# Fitting a minibinder to a Campylobacter beta-lactamase

A protein surface that mixes charged and hydrophobic groups poses a chemical problem. A binder must cover the oily patches without stripping water from charges it cannot pair. The site studied here, on a beta-lactamase from Campylobacter, presented such a mixture to a helical minibinder of 63 residues. All structures and binding effects described here are computational predictions, not measurements.

Target sequence: MKKILVLATALFALNAMANENLDKANELYAKKNFNEAYLAFNKACGEGEKKACTMNAIMLFNGDGVAKDRAQAEKIFTKMCDENEGMACEKLGEMTAYGLIKDKDDNEAKSEEKAKALFKKACDNGYKPACDFVTK

Starting binder: MTEEQKAVLELIKDDDFVDRMNNKEILDRYMRVLLRIFLGYKKISEKIRSKIRKARKKYAKKL

The two are predicted to dock like this:
Amino acid sequence: MKKILVLATALFALNAMANENLDKANELYAKKNFNEAYLAFNKACGEGEKKACTMNAIMLFNGDGVAKDRAQAEKIFTKMCDENEGMACEKLGEMTAYGLIKDKDDNEAKSEEKAKALFKKACDNGYKPACDFVTK
Amino acid sequence: MTEEQKAVLELIKDDDFVDRMNNKEILDRYMRVLLRIFLGYKKISEKIRSKIRKARKKYAKKL
Repeated sequence: MKKILVLATALFALNAMANENLDKANELYAKKNFNEAYLAFNKACGEGEKKACTMNAIMLFNGDGVAKDRAQAEKIFTKMCDENEGMACEKLGEMTAYGLIKDKDDNEAKSEEKAKALFKKACDNGYKPACDFVTK
Repeated sequence: MTEEQKAVLELIKDDDFVDRMNNKEILDRYMRVLLRIFLGYKKISEKIRSKIRKARKKYAKKL
């Protein structure tokens, strides 16, 4: 019982460290310190914080402190959405709706259906802003 | 419908709105508003749908 409690405390401390790195990266991003923000998000991403991986992809999409690379951003968004990171699903939904991502045989209506599904997945996985896309 | 949604719908009555918008951050915000209207409301007029589709296509070209 005491060894289990010590292990649980250690796991809590590791999660707290990952959250601290994400918070620091977000602060750097808000201050427009983009080069340092990108490095900090990358570190938090490597430590398992999926939201930080998505933030790196957003920075690649925009070219914030790194060279713009929308193909790589799409790959990261896809992976993170498959791993149920809600903000990544929302970004994929936007790209799909705007025609930046399109399966070979999709028409506009099919792309809109896929975008709605991605927004619902984002909402269901805790990204509340995406819930506004769900049909009312 | 929010006041922001109504205001953005008024702006896209100008077919060149997206072409003339120089501020990327404002344009990105307004296009997200239009997307919420287009996908989130079951009953919007075809006139509004057509205007939103035109704006989306122009925006996609700028991305």

In the starting model, binder helix 3 laid L35 and L39 against target F119 and F133, while its R32 paired with target E90 and E94. Helix 4 brought R53, R56 and Y59 to target E108, E112 and Y98.

Each trial made two changes to the current lead, the best design so far, and they were carried forward only if the variant ranked higher. Changes always name binder residues. Because they came in pairs, the explanations are inferences.

## Trial 1: L35S and F38H

The L35S and F38H variant showed greatly reduced predicted binding. Binder L35 had rested on target A97, F119 and F133, and binder F38 on target E112. Afterward, the binder could not be placed reliably. Small, polar serine would cover that hydrophobic patch poorly, although histidine may have shared the blame.

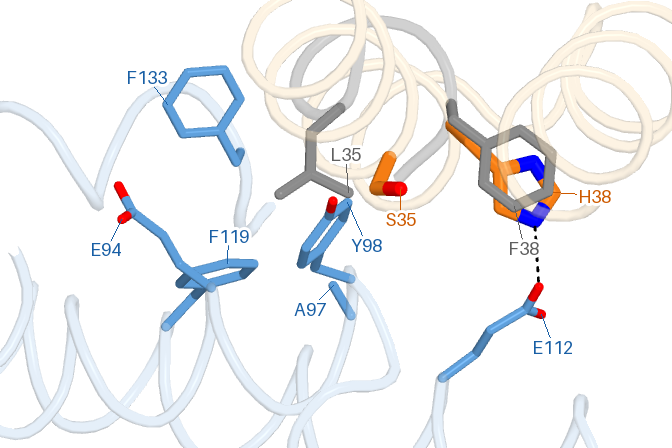
L35S and F38H near target A97, E112, F119 and F133, with old side chains gray, new ones orange and target residues blue. These views use one predicted model apiece and draw its polar contacts as dashes; the text follows the consensus of the predictions, so the two can differ.

## Trial 2: R36E and A60V

R36E and A60V were evaluated for their effect on binding, and the prediction was favorable. Binder V60 settled against target Y98, which alanine had only grazed. Binder E36 still lay against target D132 and F133, although it brought a negative charge close to the aspartate. Added hydrophobic contact may have outweighed that repulsion. Both changes entered the current lead.

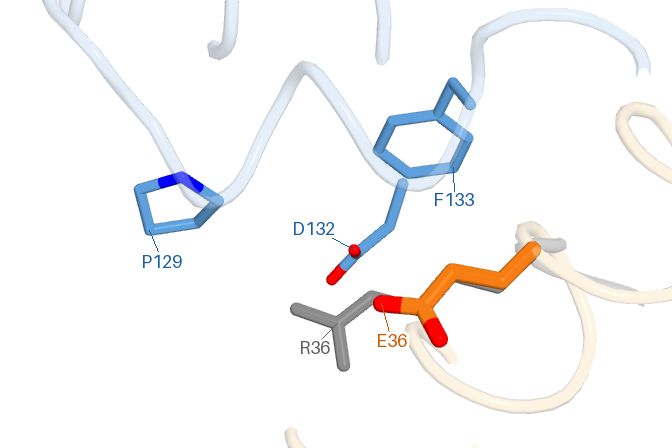
R36E beside target P129, D132 and F133.

## Trial 3: E36K and K42F

With E36K and K42F, predicted affinity stayed about level with the current lead. Binder K36 replaced the repulsion with a salt bridge to target D132, while binder F42 lost lysine's contact with target T135. Either the effects canceled or neither mattered much, since surface salt bridges compete with water. The current lead stood.

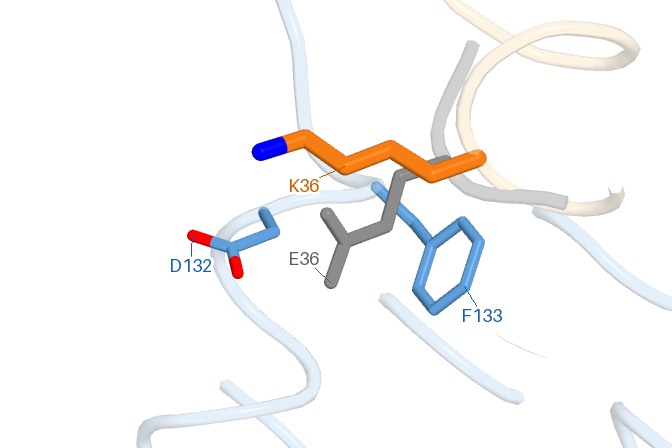
E36K beside target D132 and F133.

## Trial 4: K43D and R56F

What K43D and R56F did to modelled binding was strengthen it. Binder position 43 made no lasting target contact before or after. Binder F56 gave up arginine's salt bridge to target E108 and lay against A97 as well as Y98, while binder R49 and R53 gained bridges to target E112. This suggested a useful division of labor, with a ring covering the hydrophobic patch and nearby arginines pairing with the acids. Both changes were kept.

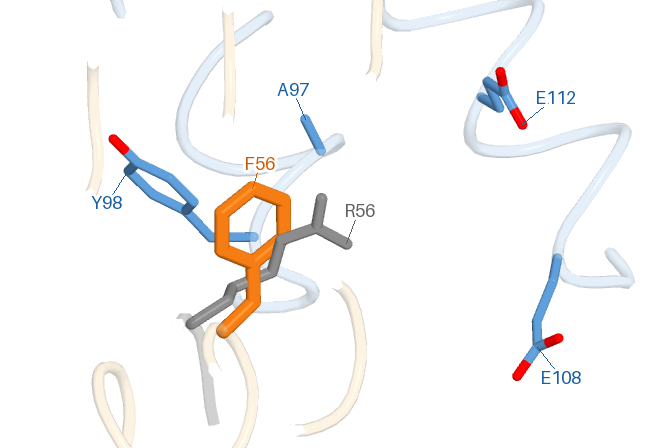
R56F among target A97, Y98, E108 and E112.

## Trial 5: R53K and L63I

The R53K and L63I variant showed much weaker predicted binding. Binder R53 had bridged target E108 and E112, whereas lysine held only E108. Binder I63 added contacts with target F61 and K68, but binder L39 lost its backbone hydrogen bond to target T135. Arginine's broad guanidinium group may have spanned the two acids better than lysine's single amine could.

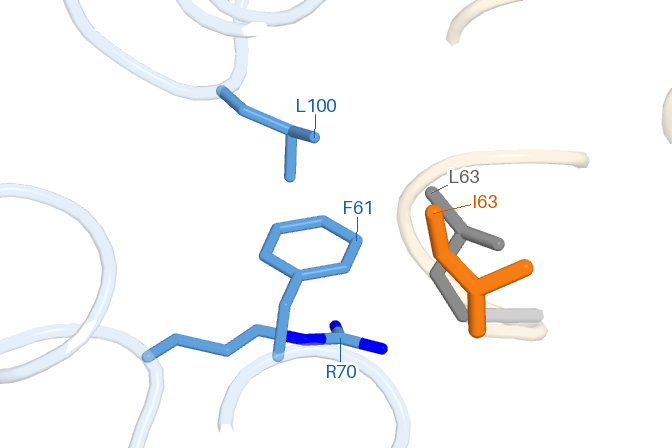
L63I near target F61, R70 and L100.

## Trial 6: F56N and V60A

For F56N and V60A, the computed verdict on binding was strongly unfavorable. Binder N56 still touched target Y98 but no longer A97, and binder A60 scarcely reached target Y98 and L100, where valine had rested. Both changes removed hydrophobic surface from the same patch, a plausible cause of the loss.

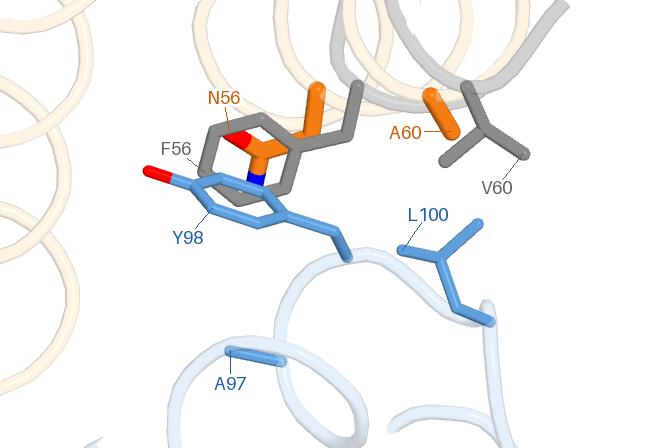
F56N and V60A beside target A97, Y98 and L100.

## Trial 7: M31V and L39E

With M31V and L39E, predicted affinity fell far below that of the current lead. Binder M31 had touched target Y98, and binder L39 had lain against target K116 and F119. The variant had no dependable bound arrangement. Burying a carboxylate beside phenylalanine was probably costly even with a lysine nearby, and shortening the methionine may have added to the cost.

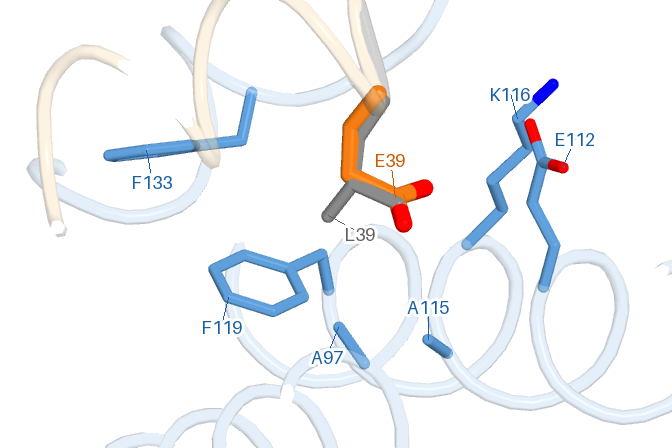
L39E, with the variant overlaid on the earlier design's pose, near target K116, F119 and F133.

## Trial 8: R32K and F56L

The predicted effect of R32K and F56L was to weaken binding greatly. Binder R32 had bridged target E90 and E94 and leaned on F133, while binder F56 had covered target A97 and Y98. The new complex was too uncertain to read contacts from. Preserving charge and hydrophobicity was not enough, so side-chain shape probably mattered at one or both positions.

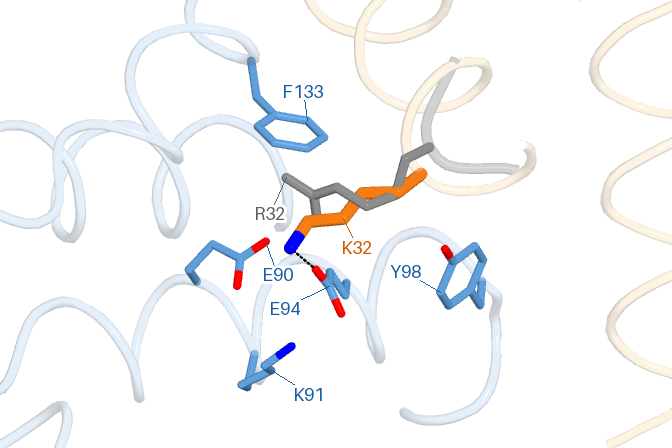
R32K near target E90, K91, E94 and F133.

## Trial 9: R49A and R53K

The R49A and R53K variant showed sharply reduced binding in the prediction. Both binder arginines had formed salt bridges with target E112, and neither replacement did, although K53 kept the bridge to target E108. As in trial 5, lysine at position 53 accompanied poorer pairing of these acids and loss of the backbone hydrogen bond to target T135.

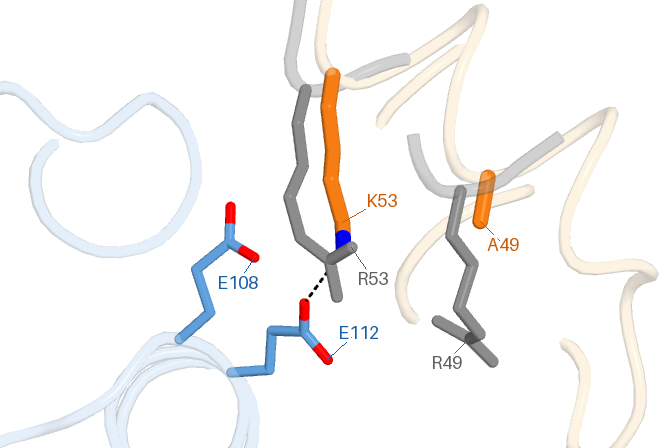
R49A and R53K beside target E108 and E112.

## Trial 10: R49D and V60L

R49D and V60L were evaluated together, and the predicted effect on binding was very unfavorable. Binder R49 had paired with target E112, and binder V60 had fitted against target Y98 and L100. No trustworthy placement emerged for the variant. Aspartate may have repelled the glutamate, or leucine may have been too long for valine's space.

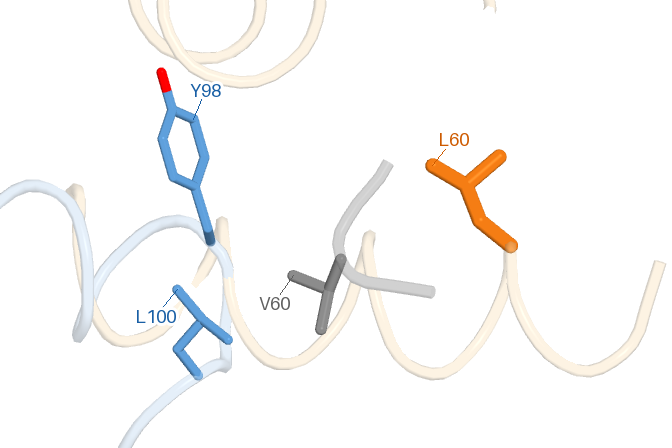
V60L, with the variant overlaid on the earlier design's pose, beside target Y98 and L100.

## Trial 11: E36A and L39Y

With E36A and L39Y, predicted affinity improved over the current lead. Binder Y39 kept leucine's contacts with target K116 and F119, extended to A97, A115 and F133, and added a hydrogen bond between its backbone and that of target T135. Binder A36 still touched target F133, now without a charge. The larger ring probably filled the pocket better, though the alanine may also have helped. Both changes were carried forward, despite the loss of binder R49's bridge to target E112.

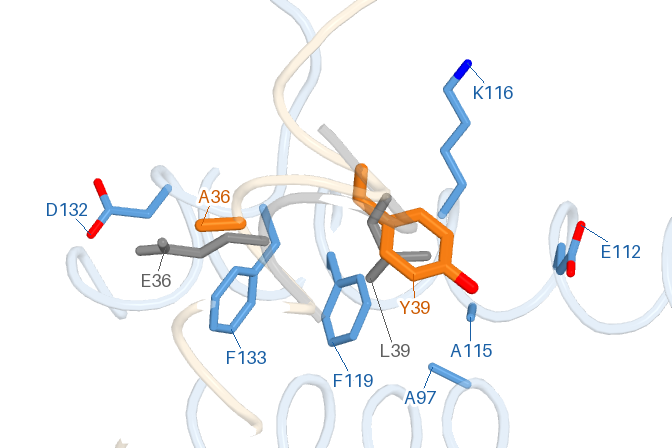
L39Y and E36A among target A97, A115, K116, F119, D132 and F133.

## Trial 12: L35W and G40Q

What L35W and G40Q did to modelled binding was weaken it severely. Binder W35 gained a hydrogen bond to target Y98 but lost leucine's contact with target F119. Binder Q40 formed hydrogen bonds with the backbone of target D132 and K136, which glycine had only brushed. Meanwhile, binder M31 left target Y98 and binder Y39 left target A97. The added bulk may have disturbed packing worth more than the new bonds.

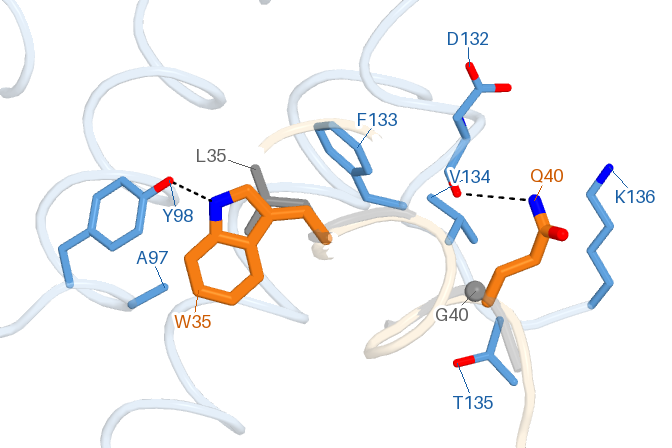
L35W and G40Q near target Y98, D132, F133 and K136.

## Trial 13: Y39Q and K42Y

The Y39Q and K42Y variant showed far weaker predicted binding. Binder Y39 had filled the pocket by target F119 and F133, whereas binder K42 had hardly reached target T135. The variant could not be positioned with confidence. Losing the well-packed ring seemed the likelier cause, though the trial did not separate the two changes.

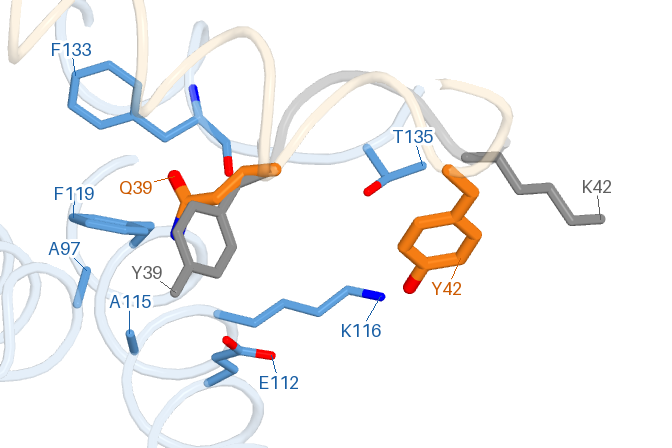
Y39Q and K42Y, with the variant overlaid on the earlier design's pose, near target K116, F119, F133 and T135.

## Trial 14: Y39A and F56Y

For Y39A and F56Y, the computed call on binding was strongly unfavorable. Binder A39 kept the backbone hydrogen bonds to target T135 and still touched F119 and F133, but no longer reached A97, A115 or K116. Binder Y56 retained contact with target Y98 and added A97. A partly emptied pocket offered the simplest explanation, although a cost from the new hydroxyl could not be excluded.

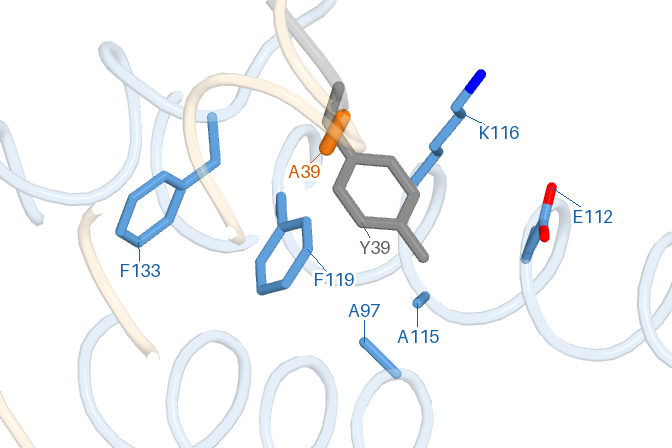
Y39A among target A97, A115, K116, F119 and F133.

## Trial 15: F38M and L63M

With F38M and L63M, the current lead's predicted affinity was roughly retained. Binder M38 lay against target E112 as phenylalanine had. Binder M63 kept the backbone hydrogen bond to target R70 and added contacts with F61 and L100. Flexible methionine seemed tolerated at both positions, but the extra contacts brought no clear gain, and neither change was kept.

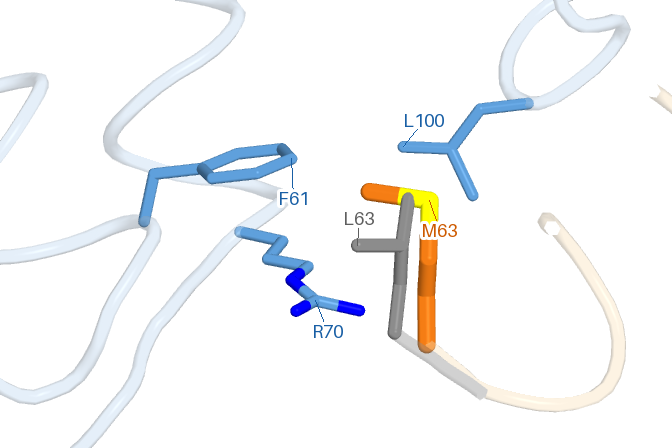
L63M near target F61, R70 and L100.

## Trial 16: K24G and L35R

The expected effect of K24G and L35R was to weaken binding. Binder R35 lost leucine's contact with target F119 and took over the salt bridges to target E90 and E94, while binder R32 switched to target D132. The new arginine thus appeared to displace an existing partner at the price of hydrophobic packing. Binder K24 had only skimmed target N62, but glycine there may have loosened the helix.

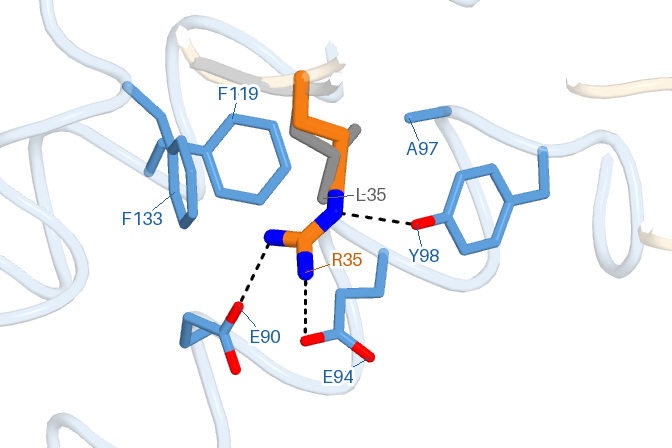
L35R among target E90, E94, Y98, F119 and F133.

## Trial 17: R53E and Y59L

The R53E and Y59L variant showed greatly diminished binding in the model. Binder E53 placed a negative charge beside target E108 and E112, where arginine had made salt bridges. Binder L59 failed to hold tyrosine's contact with target Y98. Repulsion and lost packing probably both contributed.

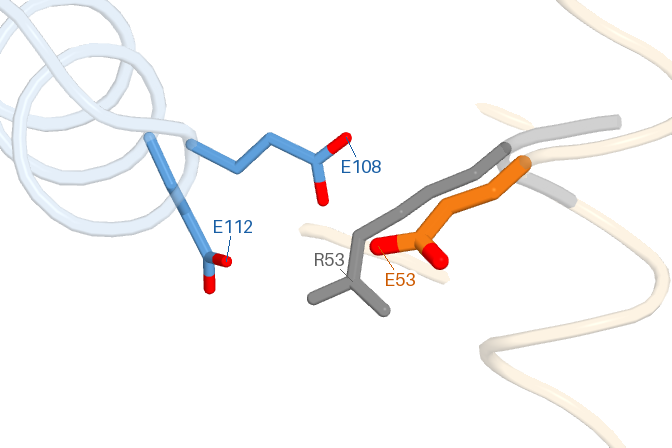
R53E beside target E108 and E112.

## Trial 18: Y39N and R53L

Y39N and R53L were assessed for their effect on binding, and the prediction was very unfavorable. Binder N39 preserved the backbone hydrogen bonds but lost target A97, A115 and K116, just as alanine had. Binder L53 made no stable target contact, and binder R32 lost its bridges to target E90 and E94. The pocket and both pairs of acids therefore seemed poorly served.

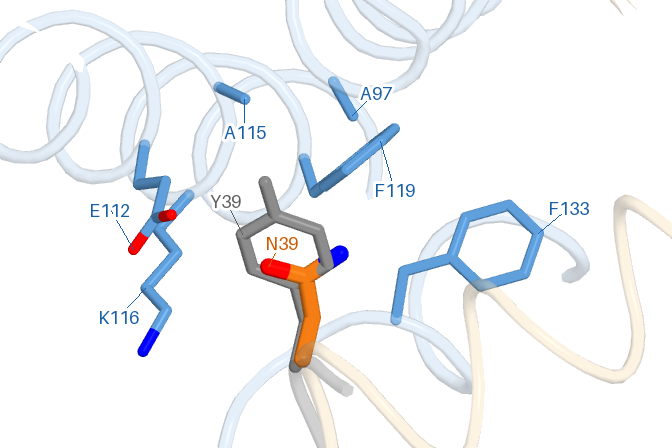
Y39N among target A97, A115, K116, F119 and F133.

## Trial 19: R32Y and A36R

With R32Y and A36R, predicted affinity diminished versus the current lead. Binder Y32 touched target E94 and F133 but could not replace arginine's salt bridges to E90 and E94. Binder R36 gained a bridge to target D132, while binder L35 slipped off target F119. As in trial 3, a variant that paired position 36 with the aspartate came out no better overall.

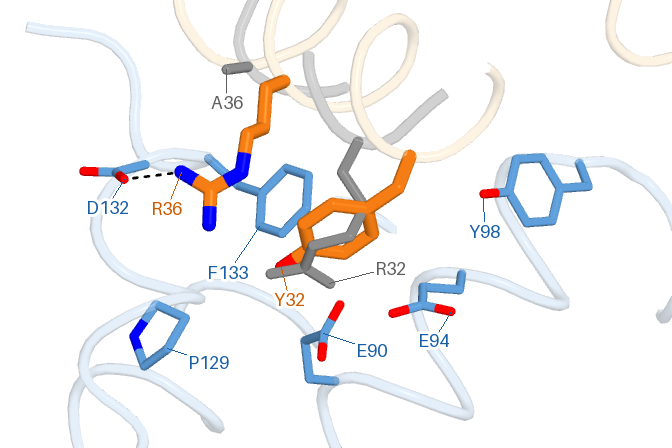
R32Y and A36R near target E90, E94, D132 and F133.

## The resulting design: R36A, L39Y, K43D, R56F and A60V

The best design overall was the variant from trial 11, which ranked far above the start in predicted binding and had a confidently modelled interface.

Final binder: MTEEQKAVLELIKDDDFVDRMNNKEILDRYMRVLLAIFYGYKDISEKIRSKIRKAFKKYVKKL

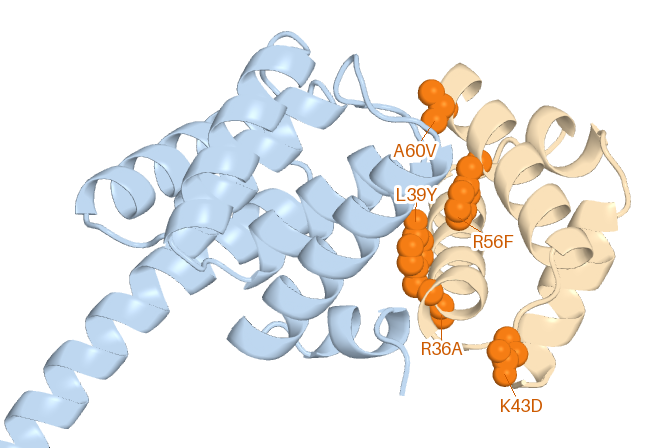
The whole final complex, with the target pale blue, the binder pale orange and side chains that differ from the start as orange spheres.

## What this target wants from a binder

The predictions favored a closely fitted hydrophobic center. Tyrosine at binder position 39 filled the pocket formed by target A97, A115, K116, F119 and F133, with leucine at binder position 35 alongside. Binder M31, F56, Y59 and V60 gathered around target Y98, which appeared to suit aromatic rings and a compact branched side chain.

On either side, the predictions favored arginine: binder R32 for target E90 and E94, and binder R53 for target E108 and E112. Even lysine appeared there only in variants that fared far worse. Other binder positions seemed more permissive, with alanine sufficient at 36 and methionine tolerated at 38 and 63.

With the caution that every change was tested in a pair, the predictions argued against small or nonaromatic polar residues at binder position 39, polar or oversized ones at 35, loss of the rings at 56 and 59, and negative charge facing target E108 and E112. New hydrogen bonds and salt bridges did not rescue variants that disturbed the central packing.